Student: The target is a bacterial glyoxalase/bleomycin resistance protein/dioxygenase, with this sequence: MKRFHIALAVANLDDSIADYSRRLGQPPSAIVPGKYAMWRTDLLNFSINETPAQAGQLRHVGFEDDSAAAYSSSVDVNGLEWELFSAAEQDARIVSTYGKAVRSTPL

The starting nanobody, numbered sequentially along its chain, is: QVQLQESGGGLVQTGGSLRLSCKASGRSISNYLVAWSRQAPGKQREFVASIDPDDSSTYYSGSVKGRFTVSRDNAKETVYLQMNDLKPEDSAVYYCAAVDTTPYLDSRYGGVYWGRGTQVTVSS

Here is the predicted structure of the unmutated complex.
């Protein structure tokens, strides 16, 4: 396995990017303004979605693993969703979901 | 509005050293977290190193820890990446980024600004 994945709902994306970039010690790897951000550290794939009504809720967890052949998910005994995906599949899903808004590479 | 310009890239032999500079203009970056990332052809961009706005903490990816050192000179509005014991695997375009970590940002890009990059090539 390469990274543990955590997905969190947040109230305000820009405030959360400031807070979590400080805590994680790096800028996001991908940003969709007003909607989404994701960080890849050595061990962590941390993502946030701006959904104010659910702020603070854990949306799902999982593993980013370069050996994963496809996106998959399952639900554990407590109702928590677990995802499995490669970094390349995650990047492709971000682009397909949000299109031109994705900012993950400097101009 | 922050504008970032990287410099100091070039060709170097395995085991050599380079120092990259990230010069900021437009606004002071003294309150920004500044990070270096890199991208080799056909690979995803990866985090390299960063320095907190207070100069209190530095962060390194496992692939560069012990070989690279990030530092900040706020009087010059510049962040440096000292790269020692360079390896062919370090060959990439290196980018700096600045993150405004103050609350209540009004930015379309979440307060993250990127430079244009500088090429580092490590020959075997």
């Amino acid at each position: 396995m390469k990274r543990f994945h955590i997905a969190l709902a947040v109230a305000n994306l820009d405030d959360s990017i400031a807070d979590y970039s400080r805590r994680l010690g790096q800028p996001p790897s991908a940003i969709v303004p007003g909607k989404y951000a994701m960080w890849r550290t050595d061990l962590l794939n941390f993502s946030i979605n701006e959904t104010p009504a659910q702020a603070g809720q854990l949306r799902h967890v999982g593993f980013e693993d370069d050996s994963a052949a496809a996106y998959s998910s399952s639900v554990d005994v407590n109702g928590l969703e677990w995802e499995l995906f490669s970094a390349a599949e995650q990047d492709a899903r971000i682009v397909s979901t949000y299109g031109k808004a994705v900012r993950s590479t400097p101009l | 509005q922050v504008q970032l310009q990287e410099s100091g890239g070039g060709l170097v032999q395995t085991g050599g050293s380079l120092r990259l500079s990230c010069k900021a203009s437009g606004r002071s970056i003294s309150n920004y977290l500044v990070a270096w990332s890199r991208q080799a052809p056909g690979k995803q961009r990866e985090f390299v190193a960063s320095i907190d706005p207070d100069d209190s903490s530095t962060y390194y990816s496992g692939s560069v820890k012990g070989r690279f050192t990030v530092s900040r000179d706020n009087a010059k509005e510049t962040v440096y990446l000292q790269m020692n014991d360079l390896k062919p695997e370090d060959s990439a375009v290196y980018y700096c980024a600045a993150v405004d970590t103050t609350p209540y940002l009004d930015s379309r890009y979440g307060g993250v600004y990127w430079g244009r990059g500088t090429q580092v090539t490590v020959s075997s």

Tutor: Every structure and outcome here is computed, and nothing is measured.

Student: What does Leu33Arg + Ser107Leu do to the binder?

Tutor: Predicted affinity falls sharply. In the starting design, our template, Leu33 of CDR1 rests against the target's Gly25 and Gln26, while Ser107 of CDR3 only grazes target Asp14. The candidate has no reliable pose, so its new contacts are unknown.

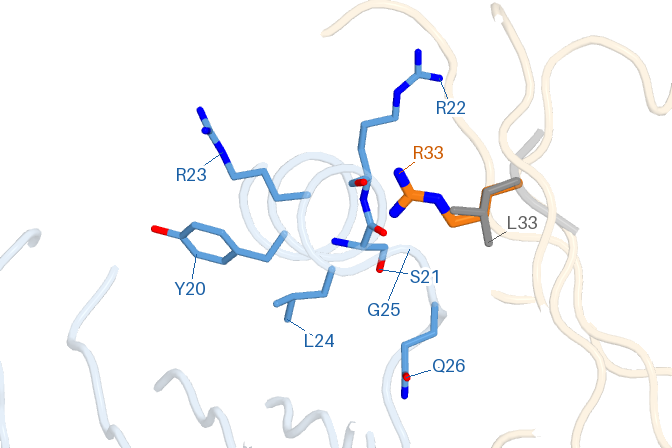
Leu33Arg, overlaid on the template's pose near target Gly25 and Gln26, with the old side chain gray, the new one orange and target residues blue. These views use one predicted model apiece and draw its polar contacts as dashes; the text follows the consensus of the predictions, so the two can differ.

Student: What about Leu33Gly + Asp52Leu?

Tutor: That is expected to hurt badly, and no dependable pose emerges. Glycine removes the side chain that meets the target's Gly25 and Gln26, while leucine removes a CDR2 charge from beside target Arg22. Either could matter.

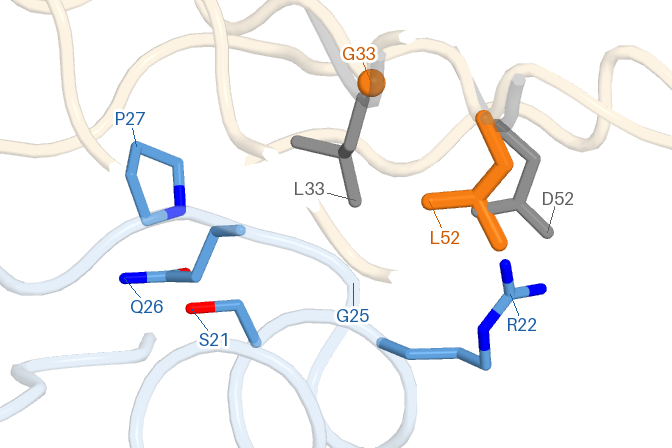
Leu33Gly + Asp52Leu, with target Arg22, Gly25 and Gln26.

Student: And Asp100Glu + Leu105Ile, both in CDR3?

Tutor: Predicted affinity is about unchanged, so the template stays. Glu100 brushes the target's Ala18 just as aspartate does. Leu105 has no consistent contact, and isoleucine only skims target Asp14 and Asp15. These are conservative swaps at the margin of the interface.

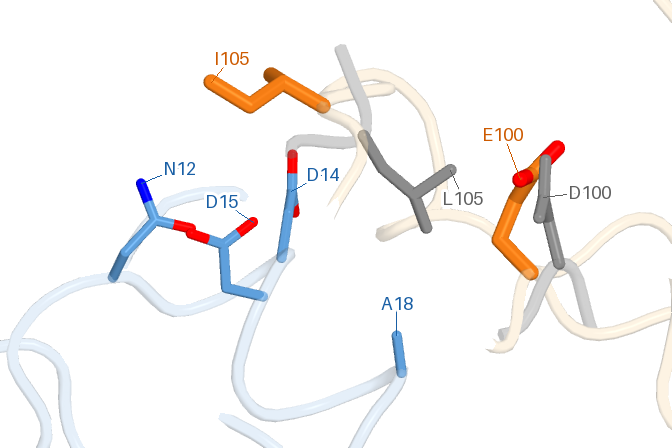
Asp100Glu + Leu105Ile, with target Asp14, Asp15 and Ala18.

Student: How does Leu33Ile + Tyr104His fare?

Tutor: It is computed to be very unfavorable, with no trustworthy pose. Tyr104 in CDR3 hardly reaches the target's Asp15. Isoleucine is as hydrophobic as leucine but branches nearer the backbone, so shape may matter at position 33, though the histidine could also be responsible.

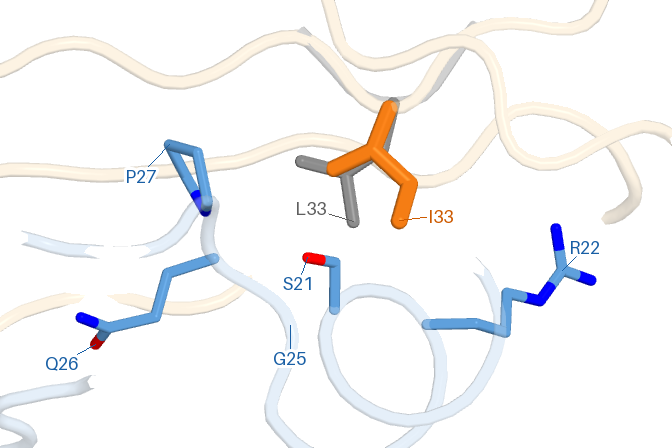
Leu33Ile, overlaid on the template's pose near target Gly25 and Gln26.

Student: What happens with Leu33Phe + Ser50Leu?

Tutor: Predicted affinity drops steeply, and the binder cannot be placed reliably. Ser50 in CDR2 hydrogen-bonds to the backbone of target Gly25, which a leucine side chain cannot do. Phenylalanine adds bulk beside that same glycine, so crowding is also plausible.

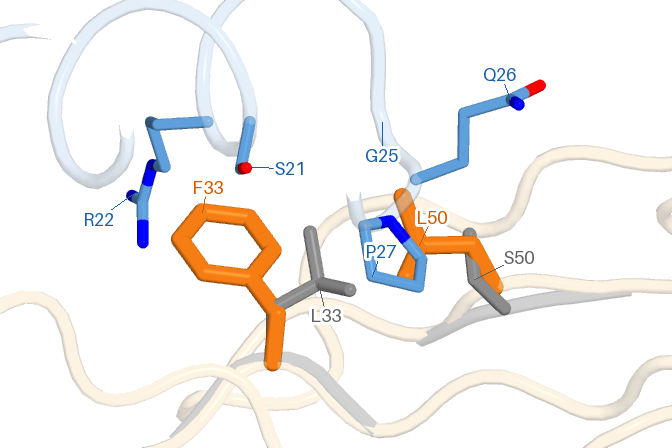
Leu33Phe + Ser50Leu, overlaid on the template's pose near target Gly25, Gln26 and Pro27.

Student: What do the predictions say about Val34Leu + Gly111Leu?

Tutor: The pair is expected to enhance affinity, and it becomes the template. Gly111 in CDR3 has no stable contact, whereas leucine there lies against Asp14 and Ile17 on a target helix. Position 34 in CDR1 stays out of contact. The added nonpolar packing is the likelier cause, although the mutations are not separated. Meanwhile, framework Gln44 loses its hydrogen bond to target Asp91.

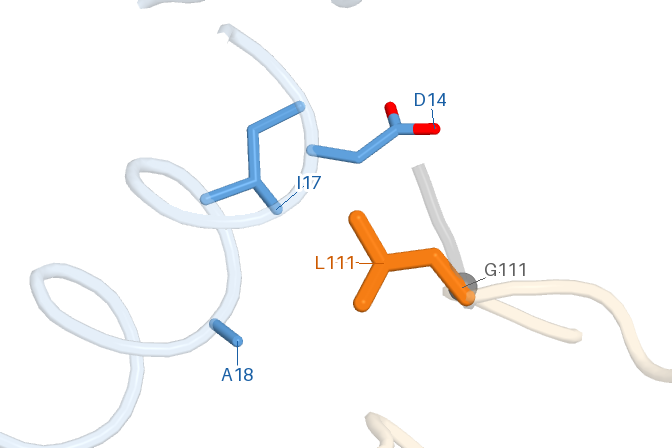
Gly111Leu, with target Asp14, Ile17 and Ala18.

Student: On that template, what about Leu33Ser + Ala35Ile?

Tutor: A large loss of affinity is predicted, without a credible pose. Serine offers much less packing surface than leucine. Ala35 in CDR1 sits against the target's Pro27, where isoleucine may simply not fit.

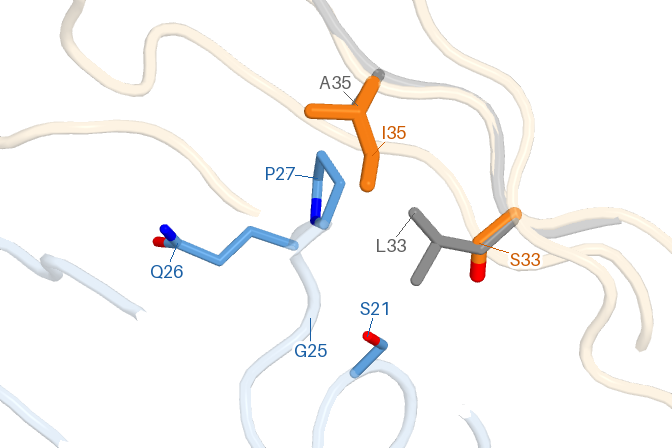
Leu33Ser + Ala35Ile, overlaid on the template's pose near target Gly25, Gln26 and Pro27.

Student: And Leu33Gly + Thr102Asn?

Tutor: This is expected to reduce affinity greatly, and the pose is uncertain. Thr102 in CDR3 makes only glancing contact with target Ala18. Glycine at 33 now fares poorly with different partner mutations, which points toward the missing leucine.

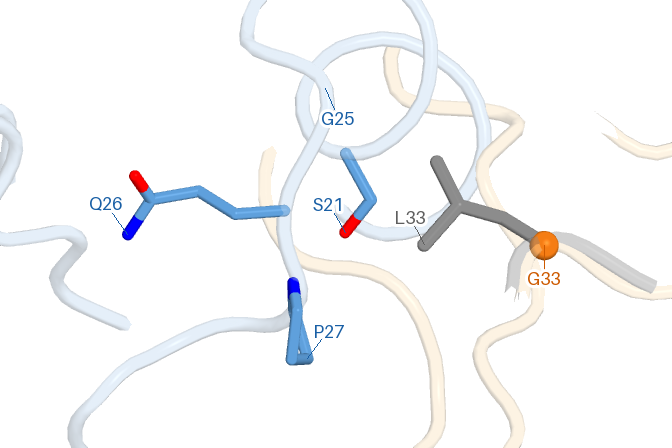
Leu33Gly, overlaid on the template's pose near target Gly25 and Gln26.

Student: What comes of Thr102Ser + Leu105Arg?

Tutor: Predicted affinity rises, and both mutations carry forward. In the current template, Leu105 leans on the target's Asp14 and Ala18. Arginine keeps those contacts and adds a salt bridge to Asp15, plausibly suiting this acidic stretch. Ser102 grazes target Ala18 as threonine does.

Elsewhere, the binder's Gln44 regains its hydrogen bond, its Thr101 meets target Ser21, and its Asp52 loses a salt bridge to target Arg22, so the gain may have several sources.

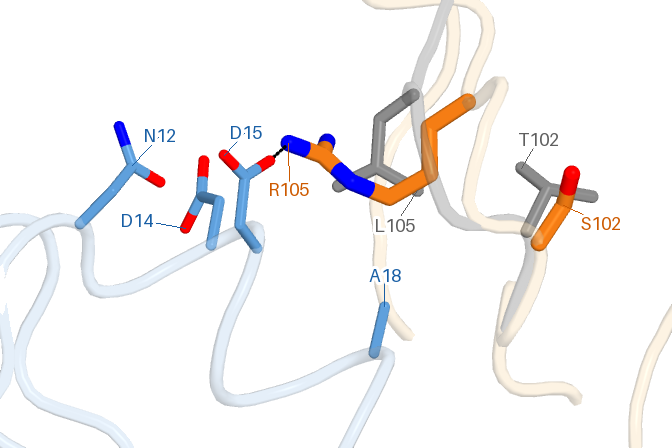
Thr102Ser + Leu105Arg, with target Asp14, Asp15 and Ala18.

Student: How about Asp54Arg + Asp100Gly?

Tutor: That is computed to be unfavorable. Asp54 in CDR2 forms a salt bridge with target Arg22; arginine still touches that residue but sets positive against positive. Gly100 stays in faint contact with target Ala18. The binder's Asp52 recovers its bridge to Arg22, but its Arg105 loses target Asp14 and Asp15, among other shifts. Charge reversal may be only part of the cost.

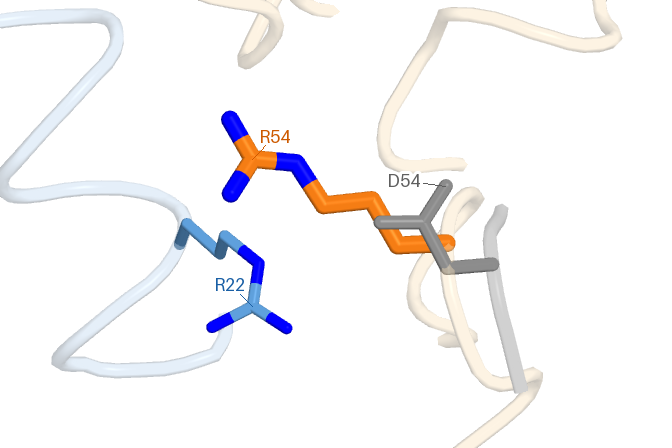
Asp54Arg, with target Arg22.

Student: What is the effect of Ser56Gly + Pro103Arg?

Tutor: It is expected to help, and this candidate becomes the template. Neither position 56 in CDR2 nor 103 in CDR3 touches the target consistently, before or after, and the binder's Gln44 loses its hydrogen bond again. The contacts don't explain the gain.

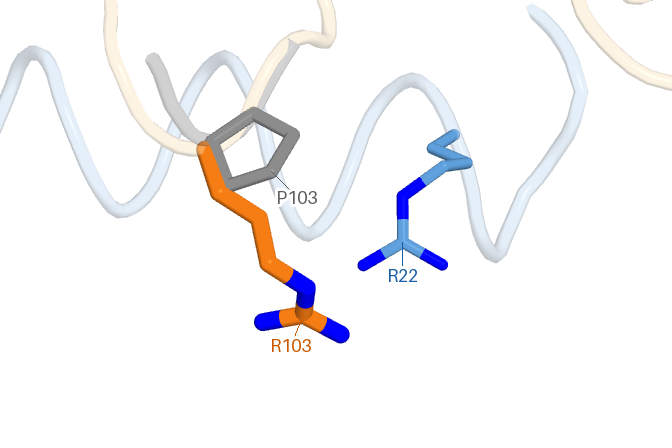
Pro103Arg, with target Arg22.

Student: And Asp52Ser + Tyr109Asn?

Tutor: Predicted affinity goes up, so both join the template. Serine gives up aspartate's faint contact with target Arg22, and position 109 in CDR3 has no lasting contact either way. Nearby, the binder's Val99 gains packing on target Ser21, its Thr101 gains a backbone hydrogen bond with Arg22, and its Arg103 settles against Arg22 despite their like charges. Its Leu111 loses target Ala18. The benefit may be indirect, through a reseated CDR3.

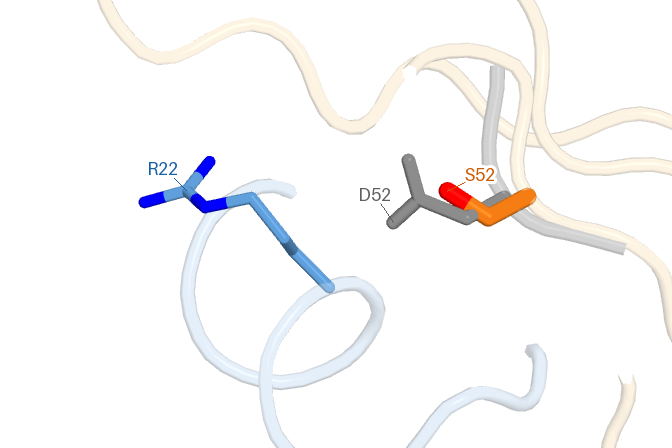
Asp52Ser, with target Arg22.

Student: What does Ser50Glu + Thr101Ile do?

Tutor: It is computed to be strongly unfavorable, leaving no reliable pose. Glutamate replaces the small hydroxyl that bonds to target Gly25 with a longer, charged group. Isoleucine enlarges a residue already fitted against target Ser21 and Arg22. Either could upset a close fit.

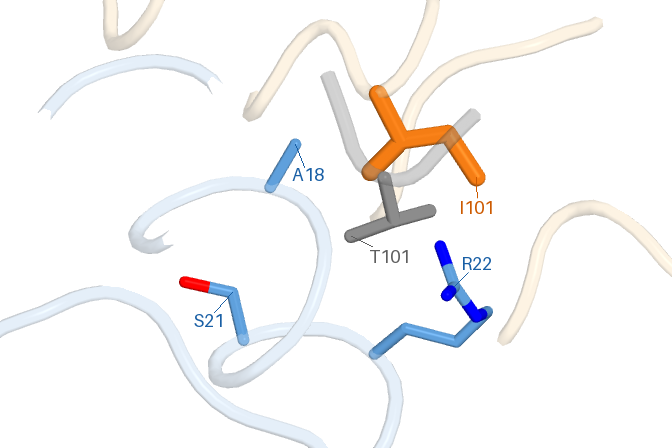
Thr101Ile, overlaid on the template's pose near target Ala18, Ser21 and Arg22.

Student: What about Leu33Arg + Arg103Gln?

Tutor: Predicted affinity falls a long way. Arg33 keeps the target's Gly25 but loses Gln26. Gln103 removes the like-charge pairing with target Arg22, but also most of that contact. The binder's Arg105 and Leu111 pick up target Asp14 and Ala18 respectively, evidently without making up the difference.

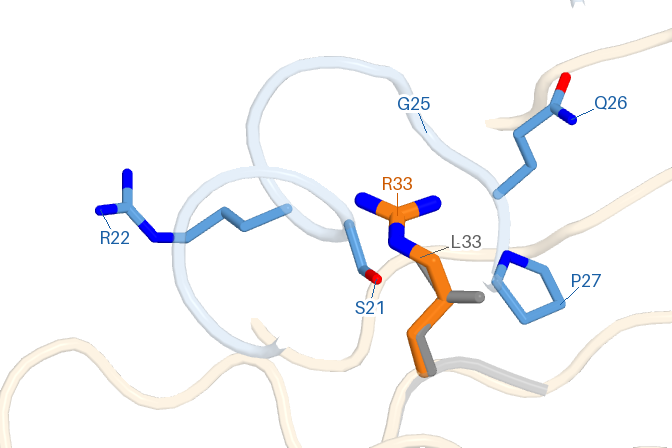
Leu33Arg, with target Gly25, Gln26 and Pro27.

Student: And Leu33Lys + Asp54Asn?

Tutor: The pair is expected to hurt severely, and the modelled binder adopts a different pose. Lys33 leaves the target's Gly25 and Gln26 for Ala70, forming a salt bridge with Glu89 close to the positive Arg93. Asp54, which by now only brushes target Arg22, loses that contact as asparagine. A new salt bridge means little when the original fit is gone.

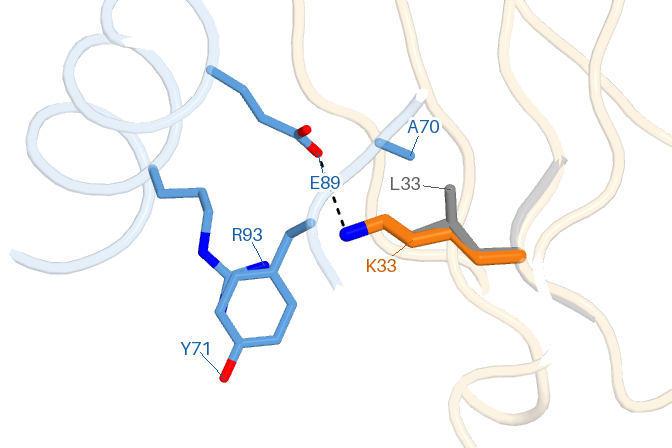
Leu33Lys, with the old binder overlaid on the new pose near target Ala70, Glu89 and Arg93.

Student: How does Leu33Asp + Tyr59Leu turn out?

Tutor: Predicted affinity falls heavily, with no dependable pose. Both Leu33 and Tyr59 of CDR2 cover the target's Gly25. Aspartate brings a charge with no obvious partner there, and leucine lacks tyrosine's flat ring, so both may weaken the same patch.

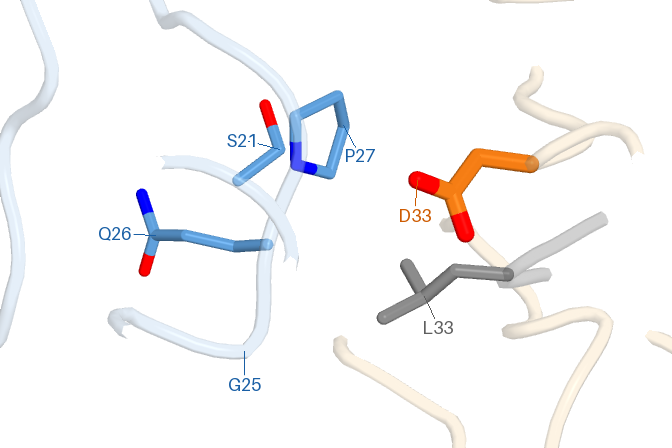
Leu33Asp, overlaid on the template's pose near target Gly25 and Gln26.

Student: Which design is best overall?

Tutor: The template carrying Val34Leu + Asp52Ser + Ser56Gly + Thr102Ser + Pro103Arg + Leu105Arg + Tyr109Asn + Gly111Leu. Its predicted affinity is far above the starting design's, and its interface is modelled with confidence. Its sequence is: QVQLQESGGGLVQTGGSLRLSCKASGRSISNYLLAWSRQAPGKQREFVASISPDDGSTYYSGSVKGRFTVSRDNAKETVYLQMNDLKPEDSAVYYCAAVDTSRYRDSRNGLVYWGRGTQVTVSS

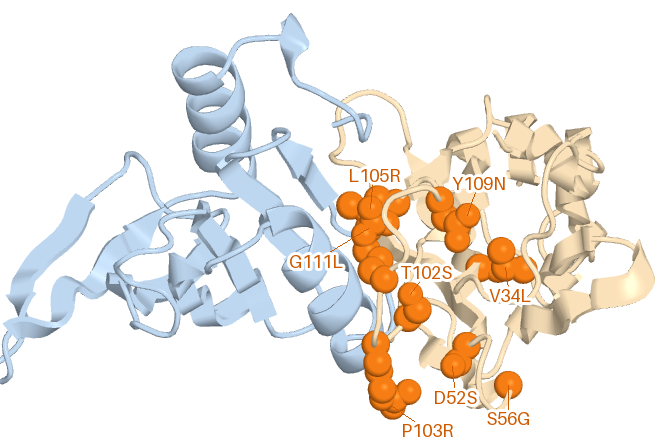
The whole final complex, with the target pale blue, the binder pale orange and the side chains that differ from the start as orange spheres.

Student: So what does this target want from a binder?

Tutor: The predictions favor a close fit around the target's loop from Gly25 to Pro27, using the binder's Leu33, a small Ala35, the Ser50 hydroxyl and aromatic Phe47 and Tyr59. Every candidate replacing Leu33 fares far worse, whether the substitute is small, charged or hydrophobic, although each also carries another mutation.

Along the target's helix, they favor a hydrophobic residue at binder position 111 against Asp14 and Ile17, with compact Val99 and Thr101 at Ser21, the threonine also reaching Arg22. Arginine suits binder position 105, though in the final model it packs against target Ala18 without the salt bridge. The framework contributes too, with Arg45 and Trp114 on target Pro106, Gln44 on Ala87 and the Gly62 backbone bonding to Asp42.

They argue against adding bulk or charge around the target's Gly25 loop, and against reversing the charge at binder position 54, although Arg103 shows that a positive residue near target Arg22 can be tolerated. The predicted gains come from keeping the core contacts intact while changing residues around them, mostly in CDR3.